Scientist: The target is a Bacteroidota methylated-DNA--protein-cysteine methyltransferase: MAAPKKSSNRLQTIKPSGKSDSGFFEMVYEVARQIPKGRVTSYGAIANCLGTKLSARMVGWAMNGAHLVKPKVPAHRVVNRLGILSGKHHFTPAGEMERLLKKEGVKIKNDTVVDFKKLFWDPAVELGF

The starting binder is a nanobody: QVQLVESGGSLVQPGGSLRLSCAASGRTSSLAFMGWFRQAPGKEREFVAAIILSIGITNYADSAKGRFTLSRDNTKNTVYLQMNSLKPDDTAVYYCAADLDTDDDEPDEEDYYWGQGTQVTVSS

Modelled complex:
Amino acid sequence: MAAPKKSSNRLQTIKPSGKSDSGFFEMVYEVARQIPKGRVTSYGAIANCLGTKLSARMVGWAMNGAHLVKPKVPAHRVVNRLGILSGKHHFTPAGEMERLLKKEGVKIKNDTVVDFKKLFWDPAVELGF
Amino acid sequence: QVQLVESGGSLVQPGGSLRLSCAASGRTSSLAFMGWFRQAPGKEREFVAAIILSIGITNYADSAKGRFTLSRDNTKNTVYLQMNSLKPDDTAVYYCAADLDTDDDEPDEEDYYWGQGTQVTVSS
Repeated sequence: MAAPKKSSNRLQTIKPSGKSDSGFFEMVYEVARQIPKGRVTSYGAIANCLGTKLSARMVGWAMNGAHLVKPKVPAHRVVNRLGILSGKHHFTPAGEMERLLKKEGVKIKNDTVVDFKKLFWDPAVELGF
Repeated sequence: QVQLVESGGSLVQPGGSLRLSCAASGRTSSLAFMGWFRQAPGKEREFVAAIILSIGITNYADSAKGRFTLSRDNTKNTVYLQMNSLKPDDTAVYYCAADLDTDDDEPDEEDYYWGQGTQVTVSS
């Protein structure tokens, strides 16, 4: 795995002729791919890691496409800031997000990661941003 | 307080094209995201394409890349999905969705505004 890029402003958001539109989504997916098995992160933590004026909801809209890209994105490891599996409806069949997390040793109760603080993986810290 | 109206769904032959529209009305000044999802019979609703309105960045599901193009008309709060090279597997009800960028930061599809859907059928 290559070292993270140092510039968080790689969003080339300027001209309509630019091809930078896919760069933001690809950066979100690449951060998500780095989440280790048995760990979780939040939409907001990914946004903070990528910098600029990004929000958790922007990351959420990006993650709407995560199941349909390659290399595979471990979308089940991305939860909200309270550890709640708010993205579970993107997984089929019902309960699949929880099943994937439990398979990795992550305990879930009432759609919430048990010991969330312990299992939390902050990409800004872990990837050296 | 945002209403979404989709249009453009039709019956079309394989290889054909359609252009879907989604017009947003109501309290649209706070909209930050718009996009398209689809639901085929017996399947879960799936993401197709979206745009972050403030910066114009688009995202596509792999099944849509190269065939579908999302565009917008800022003056009318309308997004379009140009669908080319249609296949029977594209048959679905297509739903427009929109979202605000709130300080709460918690993405939740239940909080999106949803249109009523427009039927696209690709069949010979």

With each chain numbered sequentially, where do they meet?

Colleague: The site is largely helical, including target Phe24, Phe25, Tyr43, Arg57, Met58, Trp61 and Asn64, with nearby loops. All structures and binding effects here are computed, not measured.

Scientist: Binder Ile57, in CDR2, rests against target Asp21 and Phe25. Does I57S qualify as an improvement?

Colleague: It qualifies; predicted binding goes up, making this the running best. Serine keeps only the Phe25 contact, while binder Glu106 trades target Arg81 for Tyr43 and Ser86. A small polar residue may suit this edge better.

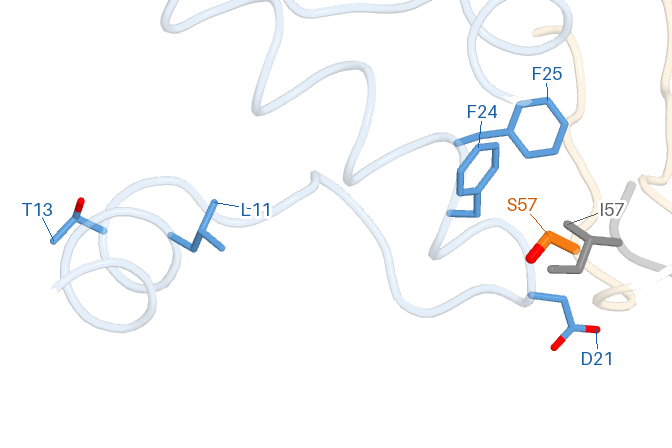
I57S near target Asp21, Phe24 and Phe25, with the old side chain gray, the new one orange and target residues blue. Here and below, any dashes link polar atoms that lie close in one sampled model; the text goes by what most predictions agree on, which may be fewer bonds.

Scientist: Binder Ile52 touches target Phe24, Phe25 and Trp61, and binder Tyr112 meets Trp61 and Asn64. Does I52M/Y112E bind more tightly or more loosely?

Colleague: Far more loosely, by prediction. The binder shifts, with methionine against target Met58 and glutamate hydrogen-bonding to His90. Lost aromatic packing probably matters, though either edit could be responsible.

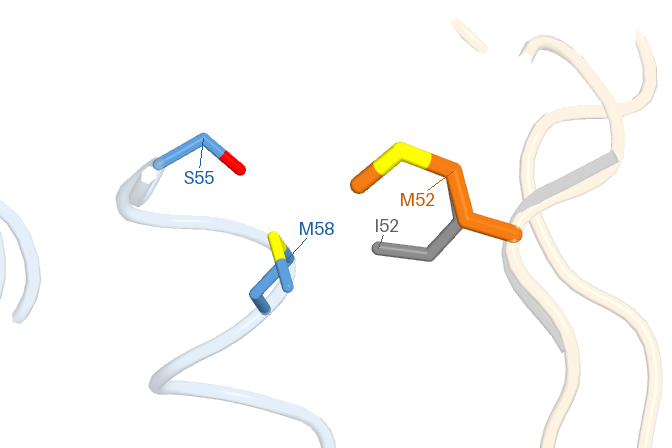
I52M near target Ser55 and Met58, with the old binder overlaid on the new pose.

Scientist: Binder Thr58 shares a backbone hydrogen bond with target Asp21. Binder Asp105, in CDR3, has a backbone bond to target Arg57 and a salt bridge with Arg81. How does T58F/D105E compare with the running best?

Colleague: It is predicted to outperform it, and both edits carry forward. Phenylalanine keeps the backbone bond and adds packing against Asp21. Glutamate keeps the salt bridge and reaches target Tyr43, Ala56 and Asn80. Either added surface could explain the gain.

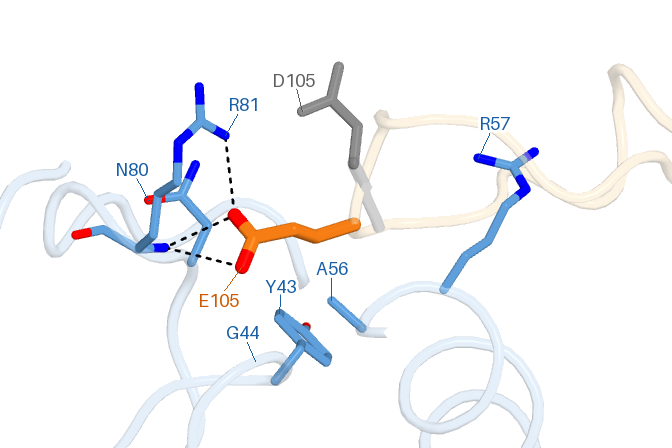
D105E among target Tyr43, Ala56, Arg57, Asn80 and Arg81.

Scientist: Binder Ile52 now sits among target Phe24, Phe25, Met58 and Trp61, and binder Asp101 hydrogen-bonds to target Ser55. What happens with I52Y/D101Q?

Colleague: Predicted binding gets much weaker. No reliable arrangement of the complex emerges, so there are no new contacts to read. Tyrosine might crowd the hydrophobic cluster, but the edits cannot be separated.

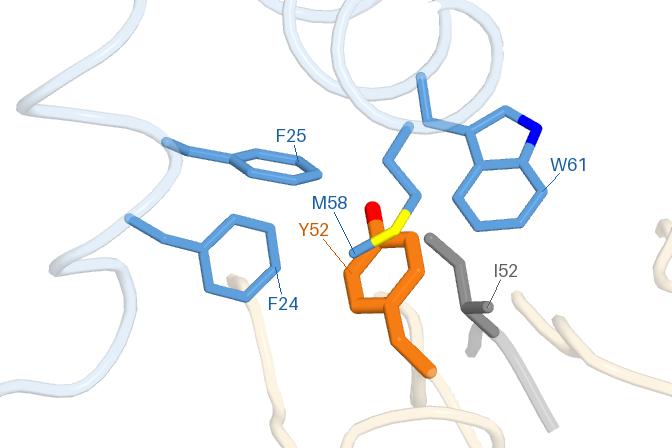
I52Y with target Phe24, Phe25, Met58 and Trp61.

Scientist: Binder Thr102 hydrogen-bonds to target Arg57. Does T102Q retain less affinity than the running best?

Colleague: Yes, it is expected to retain less. Glutamine touches Arg57 without that bond, and binder Asp101 loses its bond to target Ser55. The shorter threonine probably places its polar group better.

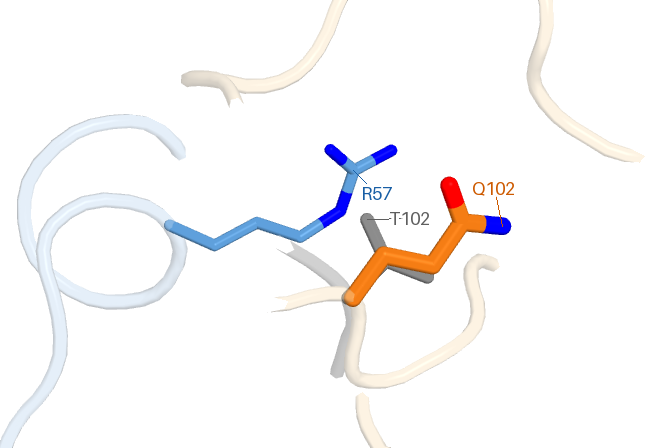
T102Q beside target Arg57.

Scientist: Binder Asp99 forms a salt bridge with target Arg57 and a hydrogen bond with Trp61. Does D99I/T102Y, which also replaces that Arg57-bonding threonine, count as a gain?

Colleague: It doesn't; computed binding drops sharply, and the binder's placement becomes uncertain. Removing two polar partners of Arg57 is a plausible cause.

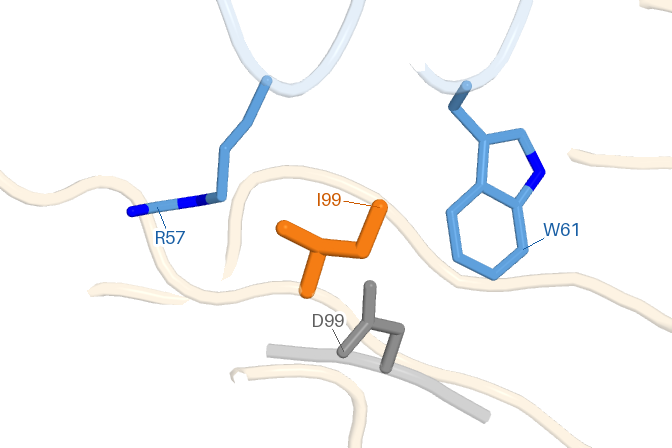
D99I with target Arg57 and Trp61.

Scientist: Binder Asp104 makes a backbone hydrogen bond to target Arg57. Is D104N tighter or looser?

Colleague: Much looser in the prediction. Asparagine only grazes Arg57, the binder repositions, and its Glu106 loses packing against target Tyr43 and Ser86. Since the size hardly changes, the negative charge may help position this loop.

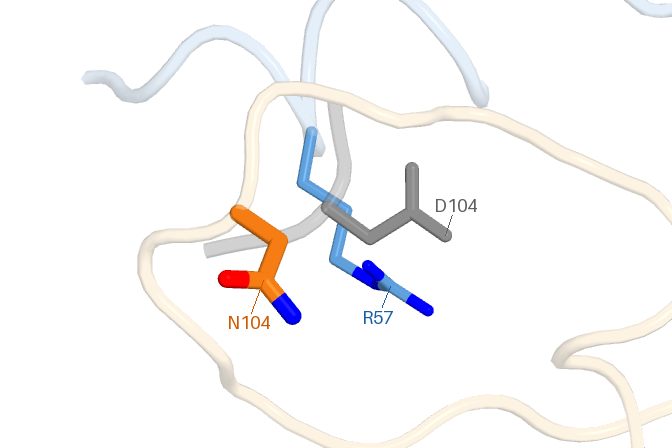
D104N beside target Arg57.

Scientist: Binder Ile55 lies against target Phe24 and Leu54. How does I55Y measure up?

Colleague: Its predicted affinity falls short of the running best. Tyrosine keeps both contacts and adds target Met27 and Met58, so the contacts don't explain the loss.

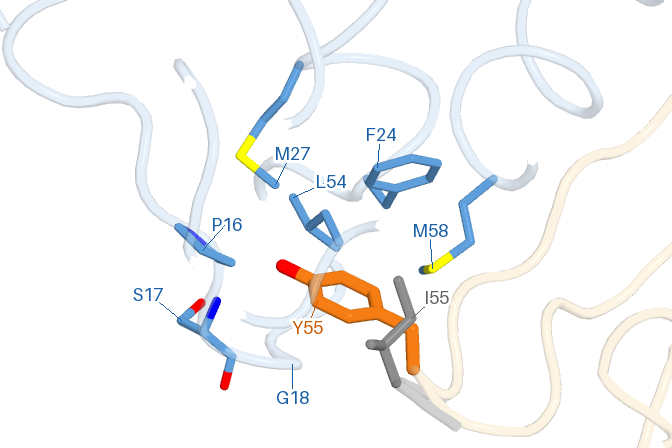
I55Y near target Phe24, Met27, Leu54 and Met58.

Scientist: Binder Ala32, in CDR1, touches target Trp61. What happens if we go with A32L?

Colleague: Modelled binding weakens. Leucine still meets Trp61, but binder Phe58 loses its backbone bond to target Asp21 as contacts form around Phe24 and Phe25. The extra bulk may alter how the binder sits.

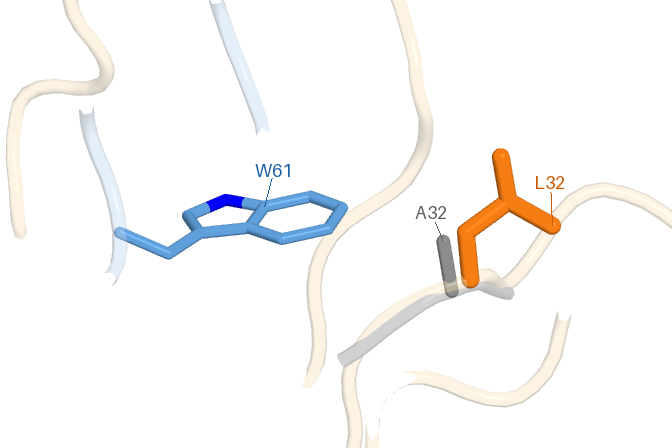
A32L beside target Trp61.

Scientist: With binder Ala32 on target Trp61 and binder Phe58 on target Asp21, does A32I/F58R retain less affinity?

Colleague: Yes, far less, as modelled. Isoleucine still touches Trp61 and arginine gains a salt bridge with Asp21, but binder Tyr112 loses both Trp61 and Asn64. Bulk at position 32 may be disruptive again, although this variant doesn't isolate it.

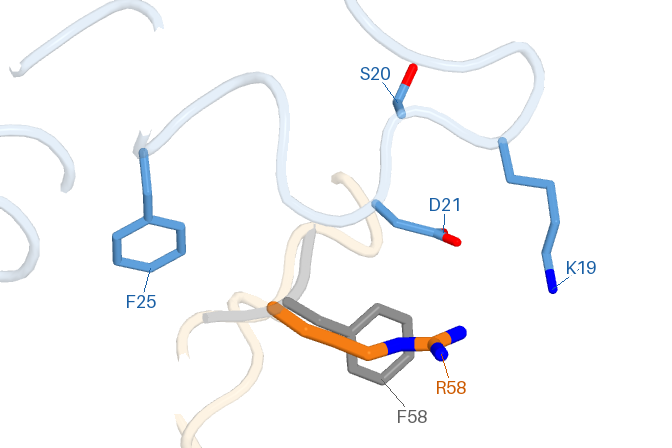
F58R near target Lys19, Ser20, Asp21 and Phe25.

Scientist: Binder Leu100 has a backbone bond to target Arg57, and binder Glu105 contacts target Tyr43, Ala56, Asn80 and Arg81. Does L100V/E105G qualify as an improvement?

Colleague: It doesn't; predicted binding is about flat, so neither edit is kept. Valine preserves the backbone bond. Glycine gives up glutamate's contacts but makes its own backbone bond to Arg57, suggesting the Arg81 salt bridge is dispensable.

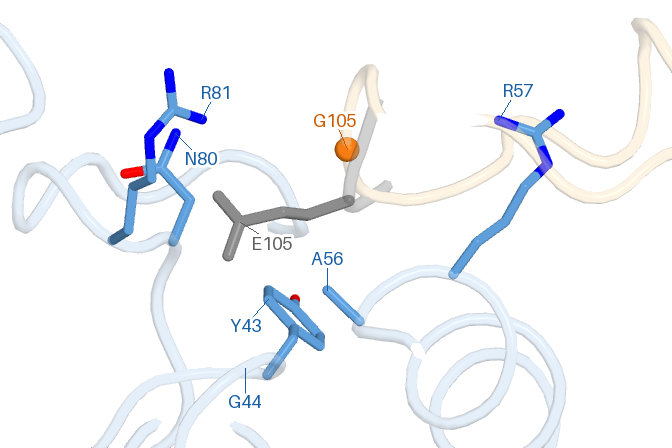
E105G among target Tyr43, Ala56, Arg57, Asn80 and Arg81.

Scientist: Binder Pro107 nestles against target Arg57, Gly60 and Trp61, with a backbone bond to Asn64. Does P107T bind more tightly or more loosely?

Colleague: Neither; it is predicted to bind about as well, and proline stays. Threonine touches only Arg57 and Gly60. New contacts elsewhere, at target Phe24 and Phe25, may compensate.

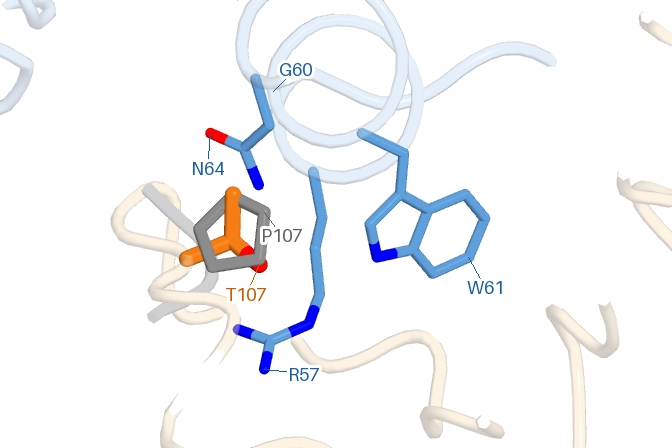
P107T with target Arg57, Gly60, Trp61 and Asn64.

Scientist: Binder Glu105 still pairs with target Arg81 and touches Tyr43, Ala56 and Asn80. How does E105P compare?

Colleague: It comes out ahead in predicted affinity and becomes the running best. Proline keeps just Tyr43 and Ala56, and may stiffen the loop in a useful shape. Binder Asn59 gains bonds to the backbone of target Phe24 and Phe25, but those also appear in variants that don't improve.

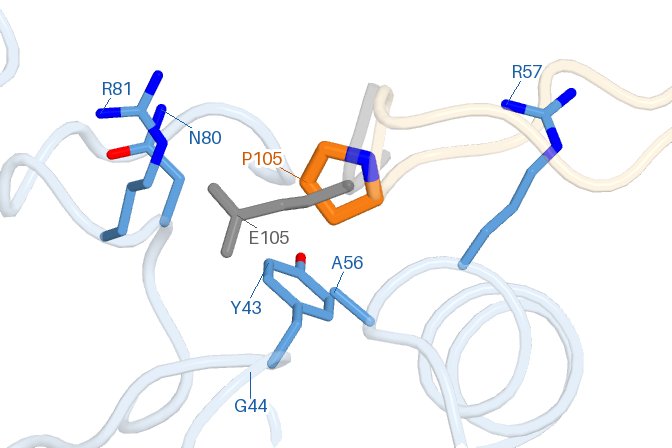
E105P among target Tyr43, Ala56, Asn80 and Arg81.

Scientist: Binder Ala32 contacts target Trp61, and binder Asp104 has its backbone bond to target Arg57. What does A32P/D104N do to binding?

Colleague: It is expected to weaken it. Both contacts survive, but binder Thr102 loses its bond to Arg57, and binder Pro105 leaves target Tyr43 and Ala56. That fits the loop disturbance with D104N alone, though A32P may contribute.

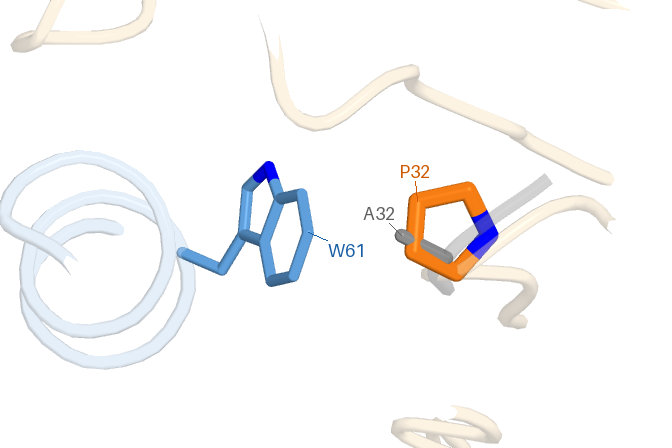
A32P beside target Trp61.

Scientist: Binder Leu100 bonds to target Arg57 through the backbone. Does L100E hold less affinity?

Colleague: Yes, computed affinity is lower. The bond persists, but packing is lost between binder Ala32 and target Trp61, and between binder Thr102 and Arg57. Another charge may unsettle this already acidic loop.

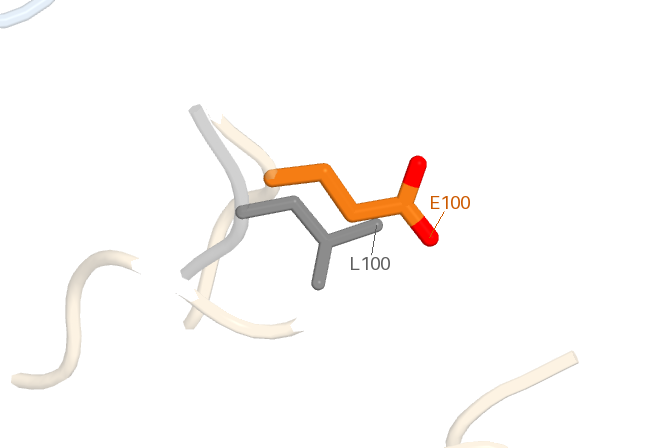
L100E, with no target residue close enough to be drawn.

Scientist: Binder Ile55 touches target Phe24 and Leu54, while binder Asn59 hydrogen-bonds to the backbone of Phe24 and Phe25. What happens with I55M/N59V?

Colleague: Predicted binding gets far weaker. Methionine keeps isoleucine's partners and valine touches Phe25, but its side chain cannot hydrogen-bond. Binder Ser57 also loses its bond to the Phe24 backbone. Losing that network is the likely cost, though neither edit is isolated.

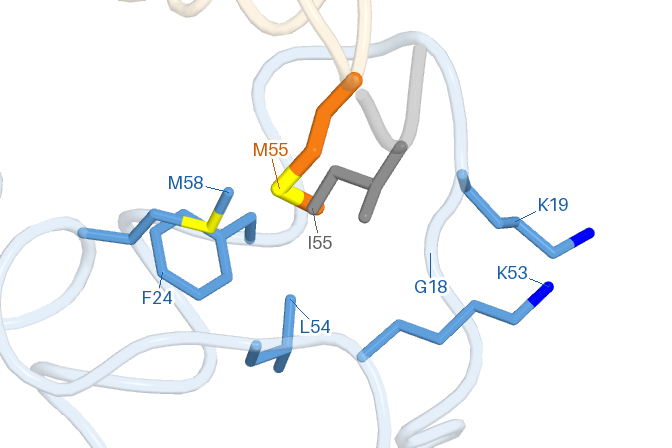
I55M near target Phe24, Lys53, Leu54 and Met58.

Scientist: Which design is best overall?

Colleague: The one carrying I57S/T58F/D105P relative to the start, with far better predicted binding: QVQLVESGGSLVQPGGSLRLSCAASGRTSSLAFMGWFRQAPGKEREFVAAIILSIGSFNYADSAKGRFTLSRDNTKNTVYLQMNSLKPDDTAVYYCAADLDTDDPEPDEEDYYWGQGTQVTVSS

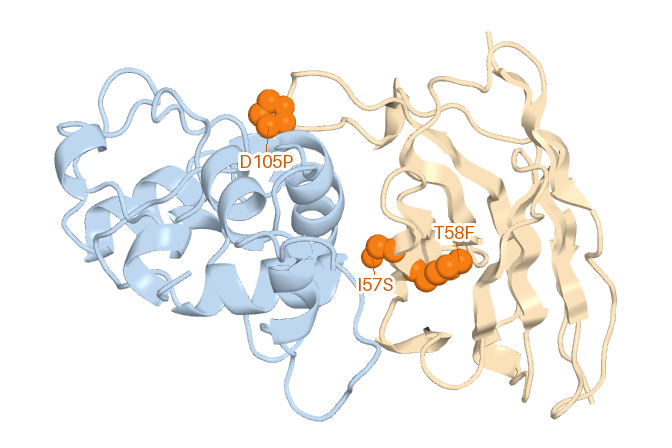
The whole final complex, with the target pale blue, the binder pale orange and side chains that differ from the start as orange spheres.

Scientist: So what does this target want from a binder?

Colleague: The predictions favor compact hydrophobic packing around target Phe24, Met58 and Trp61. Binder Ile52 touches all three, Ile55 covers Phe24, and Ala32, Phe33 and Tyr112 meet Trp61. Beside them, the small polar binder residues Ser57 and Asn59 bond to the target's backbone.

Around target Arg57, they favor a CDR3 with acidic Asp99 and Asp104, a short hydroxyl side chain at 102 and a nonpolar residue at 100. Proline does best at binder position 105, against target Tyr43 and Ala56, while 107 tolerates threonine.

They argue against enlarging binder Ala32 or Thr102, putting tyrosine at 55, neutralizing Asp104 or adding an acid at 100. Replacing binder Ile52, Asn59, Asp99 or Tyr112 also looks risky, though that evidence comes only from paired edits.